# Designing a minibinder for a DUF192 domain-containing protein

The target is a DUF192 domain-containing protein from unclassified Flavobacteriaceae.

Target sequence: MKPHFLIFFYILLGMFFTRCGENKSSNVTQQEITFQKEGELSIINSTGEIVADFEIEIADTPYERQTGLMYRKVLQQNHAMLFVFEDSQLLNFYMKNTQIPLDLIFINDQMEIVSIYSDAQPFDQKGISSKFNSKYVLEINARESDRLAIASGMKIKFNRL

Starting binder: QARRNYPKGKVDIKKLAKANGIPEKDLRLALKAAGGNDKEDQNEFLLLLGIRAQELKETGEKDPKFDRQFESLKKQAQ

The two are predicted to dock like this:
């Protein structure tokens, strides 16, 4: 009456395998540009309901707006980039050096969505027009605007941390 | 990404590195990661550095987002 040696043997084997796997994965994140939350954004429909919430990075300098999500490999489903321009104007965007497929949501100076370009393809150099004067652009993962039923006429609210 | 036209022509890598306050070696590493051997992709990255250099000249301020992105690209090439 003492089967304790067999139980200890199985526990030791399991611990040994898990320790080996853990040591090799630590370096991947140092070679990628990672998301850093700089604010929060909500999209609000005509009845005042929140239809989507995002954690945002904010691009508000010429360098940051031109670069955007270029060279990024991952955008989590609840992450977005908000581009902030000094003035309302017709905007032109592209997917040059951009490997994440995106939806582009154009927003006027009254915080209202005025147009949406869905499913912009990686590396596509074709210009994407805002079609209307816009002060903000929200970039999210491709096809999420359809999934979340985001539409022109809805409003945004955002804050900076 | 916000689209800009950029001038055609030769870029002086050494001057661009100095204007950004970065070593030329580090710029060449980041350029390799950002554009590989594709001249058009390389030119886009050089344009971005030109924009950032102008901002640094006008404001004197560092951009932590640029610093993170540059360090990541540099390390990818190593």
């Amino acid at each position: 009456m003492k089967p304790h040696f067999l139980i200890f043997f199985y526990i030791l084997l399991g611990m040994f395998f898990t320790r080996c796997g853990e040591n090799k994965s630590s370096n991947v994140t140092q070679q990628e540009i990672t998301f850093q939350k700089e604010g929060e954004l909500s999209i609000i429909n005509s009845t005042g309901e929140i239809v989507a919430d995002f954690e945002i990075e904010i691009a508000d300098t010429p360098y940051e707006r031109q670069t955007g999500l270029m060279y990024r490999k991952v955008l989590q489903q609840n992450h977005a980039m908000l581009f902030v321009f000094e003035d309302s104007q017709l905007l032109n965007f592209y997917m040059k050096n951009t490997q994440i497929p995106l939806d582009l949501i154009f927003i006027n100076d009254q915080m209202e969505i005025v147009s949406i370009y869905s499913d912009a393809q990686p590396f596509d150099q074709k210009g994407i027009s805002s079609k209307f004067n816009s002060k903000y652009v929200l970039e999210i993962n491709a096809r999420e605007s359809d999934r979340l039923a985001i539409a022109s006429g809805m409003k945004i609210k955002f804050n900076r941390l | 990404q916000a689209r800009r036209n950029y001038p055609k022509g030769k870029v002086d890598i050494k001057k661009l590195a100095k204007a950004n306050g970065i070593p030329e070696k580090d710029l060449r590493l980041a350029l390799k990661a950002a554009g590989g051997n594709d001249k058009e992709d390389q030119n886009e990255f050089l344009l971005l550095l030109g924009i950032r250099a102008q901002e640094l000249k006008e404001t004197g301020e560092k951009d932590p987002k640029f610093d993170r992105q540059f360090e990541s690209l540099k390390k990818q090439a190593q």

All structures and binding effects here are computed predictions, not experimental measurements.

## The binder's helices and N-terminal loop

Problem: How does the candidate Leu48Lys/Ser72Asn compare with the starting binder, the initial reference?

Solution: It is predicted to be severely damaging, and no reliable complex emerges. In the reference, binder Leu48, in helix 3, nestles among target Tyr63, Gln66, Thr67 and Tyr71, while Ser72, in helix 4, hydrogen-bonds to target Gln31's backbone. Burying lysine's charge among the tyrosines is a plausible cause.

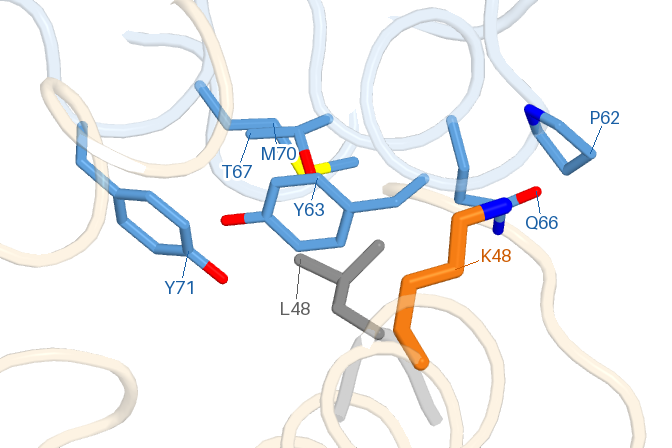
Leu48Lys near target Tyr63, Gln66 and Tyr71, with the old side chain gray, the new one orange and target residues blue. Dashes in these pictures mark polar contacts in a single prediction; the description keeps to bonds found in a majority of the models.

Problem: What does Arg4Tyr/Ala34Gly do?

Solution: Expect it to hurt greatly; the binder's placement becomes uncertain. Binder Arg4, in the N-terminal loop, normally rests against target Gln66, and Ala34 against target Tyr71. Glycine removes that methyl contact and may loosen helix 2.

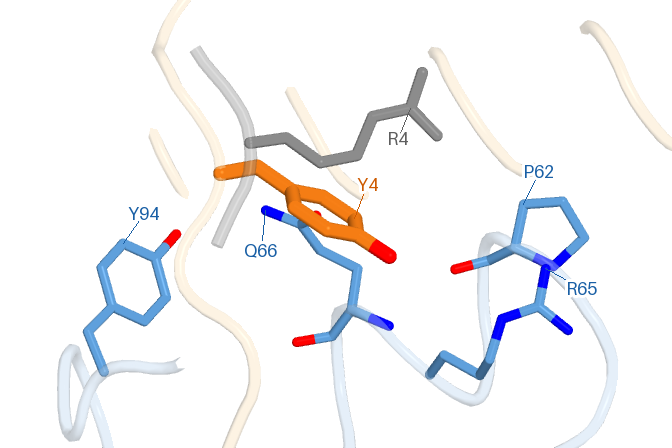
Arg4Tyr beside target Arg65, Gln66 and Tyr94.

Problem: What follows from Ser72Ala/Lys75Ala in helix 4?

Solution: The pair is predicted to be beneficial and becomes the reference. Binder position 72 gives up its hydrogen bond and only grazes target residues 30–33, but Ala75 settles against target Gln31, which lysine merely brushed. Small, helix-favoring side chains may let the surfaces sit closer.

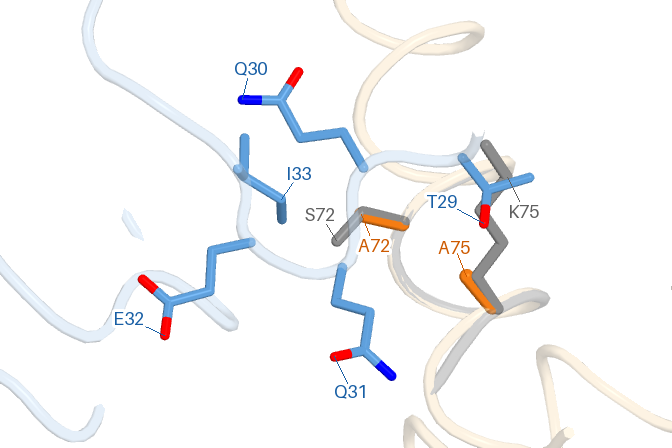
Ser72Ala/Lys75Ala alongside target Gln30, Gln31, Glu32 and Ile33.

Problem: How does Ala2Met/Arg52Tyr fare?

Solution: It is predicted to weaken binding sharply, leaving no dependable arrangement. Binder Ala2 originally touches target Phe93 and pairs backbones with target Arg65, while Arg52 lies on target Tyr63. Either replacement could disturb the fit.

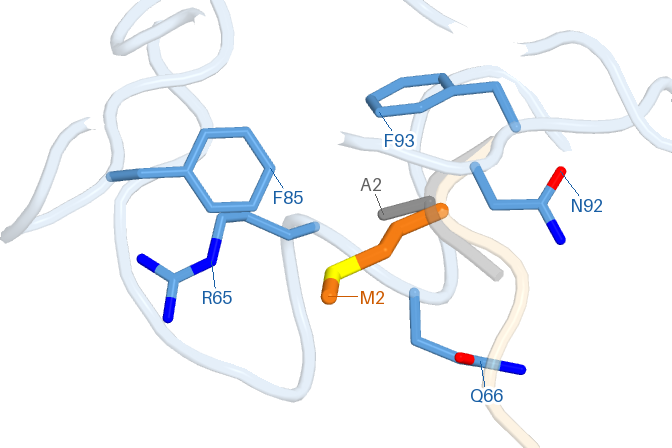
Ala2Met near target Arg65, Phe85 and Phe93.

Problem: And Ala2Val/Asp38Val?

Solution: This is predicted to be strongly deleterious. Binder Val2 keeps the backbone bond and reaches target Phe85, while loop position 38 makes no lasting contact before or after. Elsewhere, despite some gains, the binder's Phe45 leaves target Tyr71, Arg52 leaves target Tyr63, and Arg68 loses its salt bridge to target Glu57. Those losses may outweigh the gains.

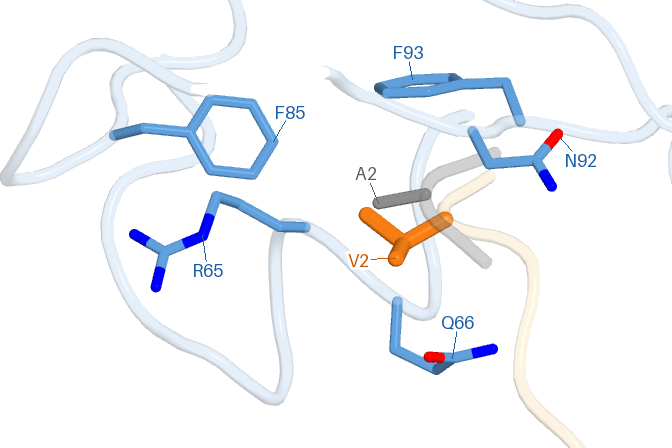
Ala2Val near target Arg65, Phe85 and Phe93.

## Around target Lys96, Glu64 and Tyr71

Problem: What is the effect of Glu44Asp/Asp63Asn?

Solution: These swaps are expected to help and are carried forward. In helix 3, binder Asp44 trades glutamate's hydrogen bonds to target Gln66 and Tyr94 for one to Asn97 and a salt bridge with Lys96. In the binder's next loop, Asn63 hydrogen-bonds to target Glu64, where aspartate placed like charges together. Better charge matching probably contributes at both sites.

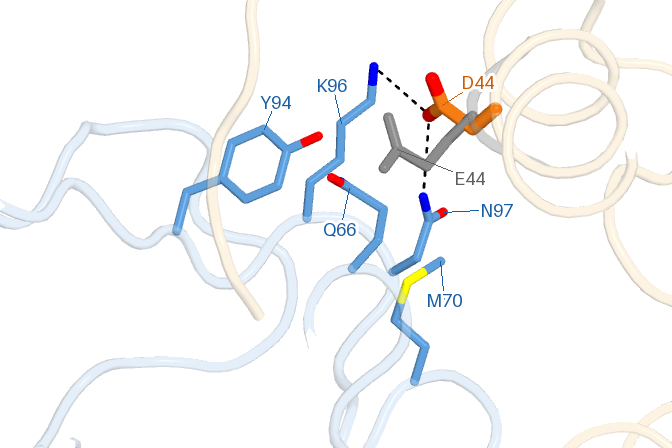
Glu44Asp amid target Gln66, Tyr94, Lys96 and Asn97.

Problem: What happens with Ala34Ser/Gln76Ala?

Solution: The prediction is very harmful, with no trustworthy binding geometry. Serine adds polarity where binder Ala34 meets target Tyr71's ring, and alanine cannot make binder Gln76's side-chain hydrogen bond to target Gln31's backbone. Either could matter.

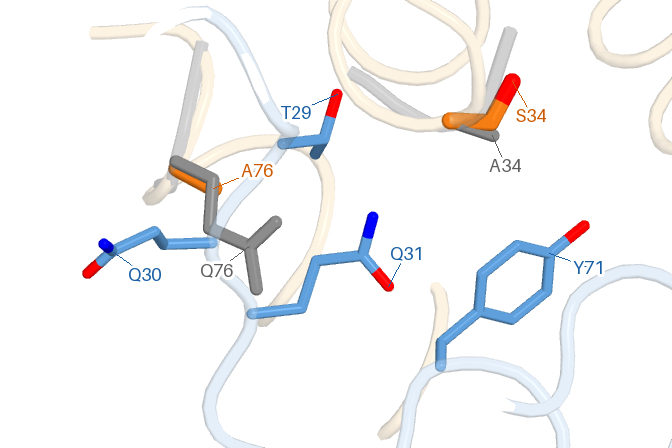
Ala34Ser/Gln76Ala with target Gln31 and Tyr71.

Problem: How does Ala2Lys/Phe45Ile compare?

Solution: Binding is predicted to weaken substantially. Binder Lys2 keeps its backbone bonds but touches target Phe85 instead of Phe93. In helix 3, Ile45 scarcely reaches target Tyr71, which phenylalanine covered, and binder Ala34, Leu48 and Gln69 also lose that tyrosine. This suggests the cluster depends on its members fitting together.

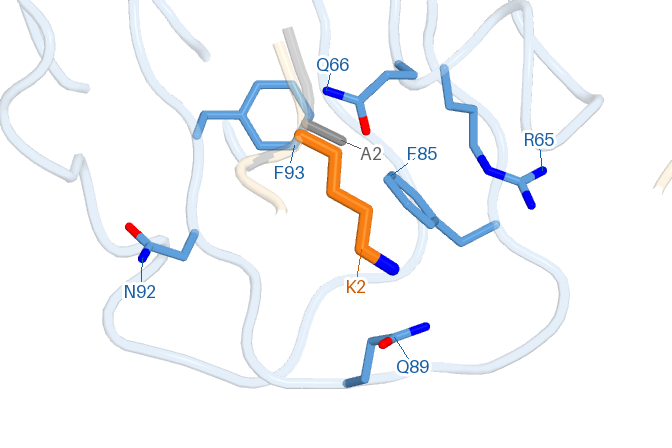
Ala2Lys near target Arg65, Phe85 and Phe93.

Problem: What about Arg4Tyr/Ala34Arg?

Solution: The candidate is expected to hurt badly and cannot be placed reliably. Arginine may be too large for binder Ala34's spot against target Tyr71. However, Arg4Tyr again alters the residue touching target Gln66, and could account for both outcomes involving it.

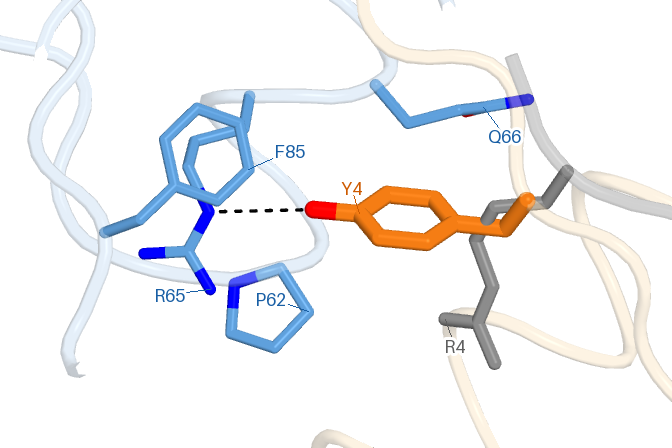
Arg4Tyr beside target Arg65, Gln66 and Phe85.

Problem: What does Glu55Ala/Lys65Phe change?

Solution: It is predicted to be highly damaging, with the complex left undefined. In the reference, binder Glu55 hydrogen-bonds to target Thr61 and Tyr63's backbone, at the start of a target helix. Binder Lys65 forms salt bridges with target Glu38 and Glu64. Neither nonpolar replacement can supply these bonds.

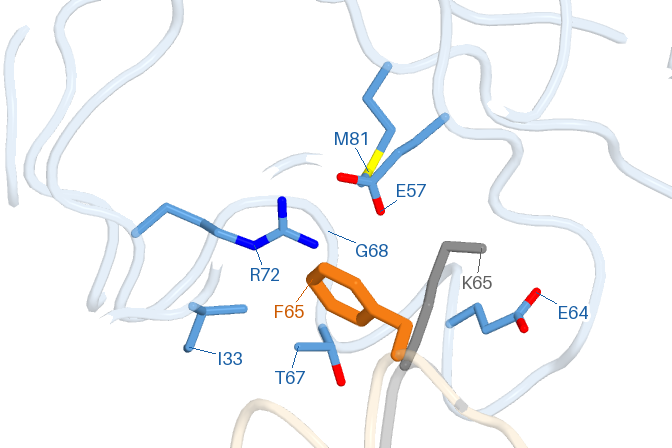
Lys65Phe near target Glu57, Glu64 and Arg72.

## The N-terminus and the patch around target Tyr63

Problem: Where does Gln1Leu/Leu48Trp lead?

Solution: A strongly deleterious effect is predicted, and no convincing complex forms. Binder Gln1 ordinarily lies against target Met70 and Tyr94 and hydrogen-bonds to Thr98, which leucine's side chain cannot do. Tryptophan may also overfill binder Leu48's space between target Tyr63 and Tyr71.

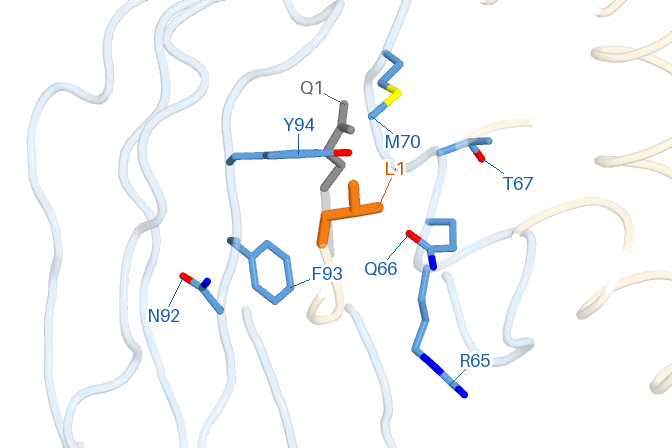
Gln1Leu among target Thr67, Met70 and Tyr94.

Problem: How does Arg52Lys/Ala72Glu perform?

Solution: It is predicted to be very harmful. Binder Lys52 still touches target Tyr63, but Glu72 meets target Ile33 instead of Gln31 and Glu32, and binder Gln69 and Leu73 lose target Tyr71. A larger, acidic residue near target Glu32 may displace helix 4.

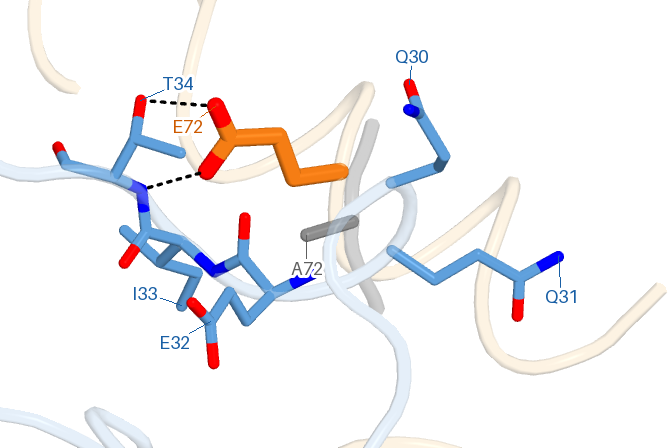
Ala72Glu alongside target Gln31, Glu32 and Ile33.

Problem: What results from Tyr6Asn/Arg52Val?

Solution: This pair is expected to hurt considerably. Binder loop position 6 stays peripheral, skimming target Lys96 instead of Tyr94, and Val52 retains target Tyr63. Elsewhere, binder Asp44 and Glu55 lose hydrogen bonds to target Asn97 and Thr61, and Leu48 loses target Tyr71. The swapped residues' own contacts do not explain this.

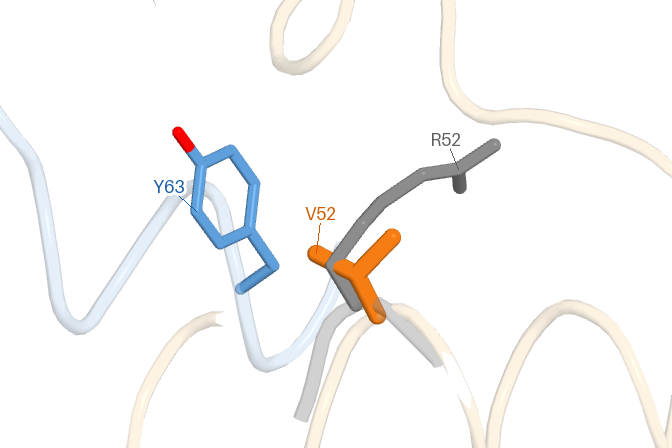
Arg52Val next to target Tyr63.

Problem: What does Phe45Trp/Ala75Asp bring?

Solution: The model predicts markedly weaker binding. Binder Trp45 keeps target Tyr71 and adds a hydrogen bond to Tyr63, while Asp75 still touches target Gln31. Yet binder Leu48 loses Tyr71. The larger ring may crowd the cluster, or aspartate may destabilize helix 4.

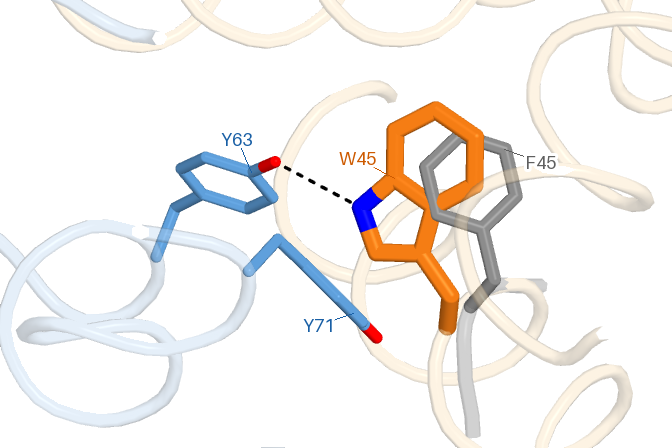
Phe45Trp with target Tyr63 and Tyr71.

## Around target Ile33 and Phe93

Problem: How does Arg3Leu/Gln69Arg turn out?

Solution: It is predicted to be severely deleterious. Binder Leu3 loses arginine's contacts with target residues 92–94, including a backbone bond to Asn92. In helix 4, Arg69 keeps target Ile33 but gives up glutamine's contacts with Tyr63 and Tyr71 and approaches target Arg72. Both lost anchoring and charge repulsion are plausible causes.

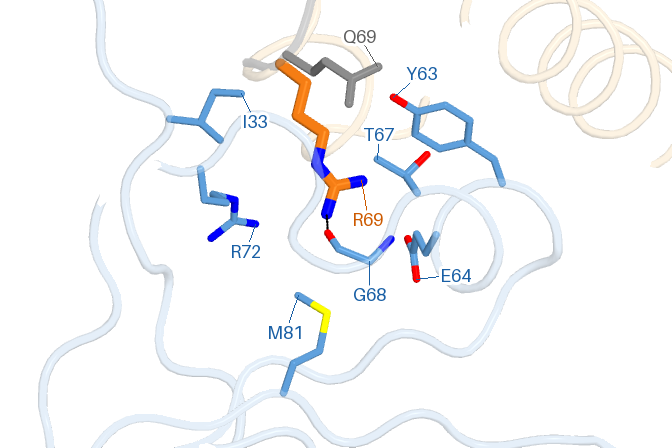
Gln69Arg near target Ile33, Tyr63 and Arg72.

Problem: What comes of Glu58Lys/Gln69Met?

Solution: The candidate is predicted to be advantageous and becomes the reference. Binder Met69 replaces glutamine's hydrogen bond to target Tyr63 with nonpolar contact, lying against target Ile33, Tyr63 and Tyr71. Its flexible, hydrophobic chain seems to suit these neighbors. Binder position 58 has no persistent target contact either way, though an indirect contribution is possible.

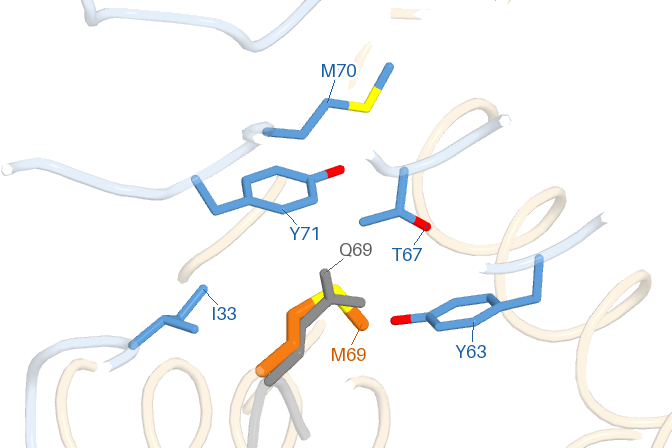
Gln69Met among target Ile33, Tyr63 and Tyr71.

Problem: What is the effect of Ala2Leu/Phe70Met?

Solution: It is predicted to be neutral, so the reference stands. Binder Leu2 adds contact with target Gln66 and Phe85 but loses the backbone bond to Arg65, and binder Gln1 shifts from target residues 67–69 toward Asn97. Binder position 70 stays off the interface. Gains and losses may cancel, and size alone evidently does not exclude a residue at position 2.

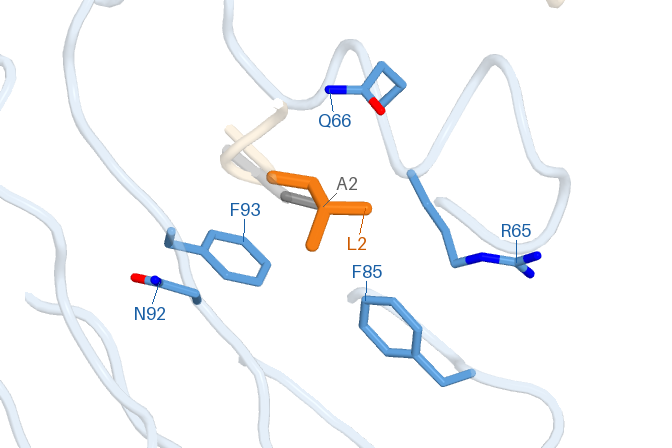
Ala2Leu near target Arg65, Gln66, Phe85 and Phe93.

## The whole interface

The best design carries Glu44Asp/Glu58Lys/Asp63Asn/Gln69Met/Ser72Ala/Lys75Ala. It is predicted to bind much more strongly than the starting binder, with a confidently modelled interface.

Final binder: QARRNYPKGKVDIKKLAKANGIPEKDLRLALKAAGGNDKEDQNDFLLLLGIRAQELKKTGEKNPKFDRMFEALKAQAQ

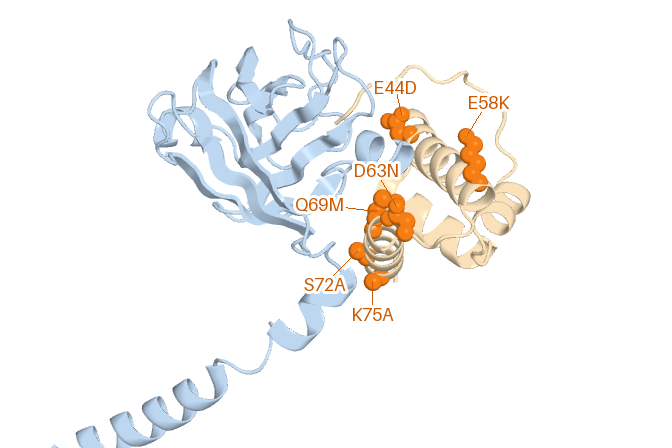
The final complex, with the target pale blue, the binder pale orange and side chains that differ from the start as orange spheres.

Because every candidate pairs swaps, preferences at single positions are inferences. The predictions favor a closely fitted hydrophobic cluster around target Tyr63 and Tyr71, built from binder Ala34, Phe45, Leu48, Ile51, Met69, Phe66 and Leu73, with Arg52 also lying on Tyr63. At the binder's N-terminus, they favor hydrogen-bonding Gln1, alanine or leucine at position 2, and Arg3 along target residues 92–94.

Around that core, they favor complementary polar groups on the binder: acidic Glu40 and Asp44 by target Lys96, Glu55 by Thr61, neutral Asn63 by Glu64, and basic Lys65 and Arg68 by Glu38 and Glu57. Against target residues 31–33, they favor alanines at binder positions 72 and 75, with Gln76 retaining its hydrogen bond.

They argue against adding charge or tryptophan's bulk to the cluster, placing acids at binder positions 72 and 75, or removing the polar anchors. An added local contact is a poor guide if the packing around target Tyr71 loosens.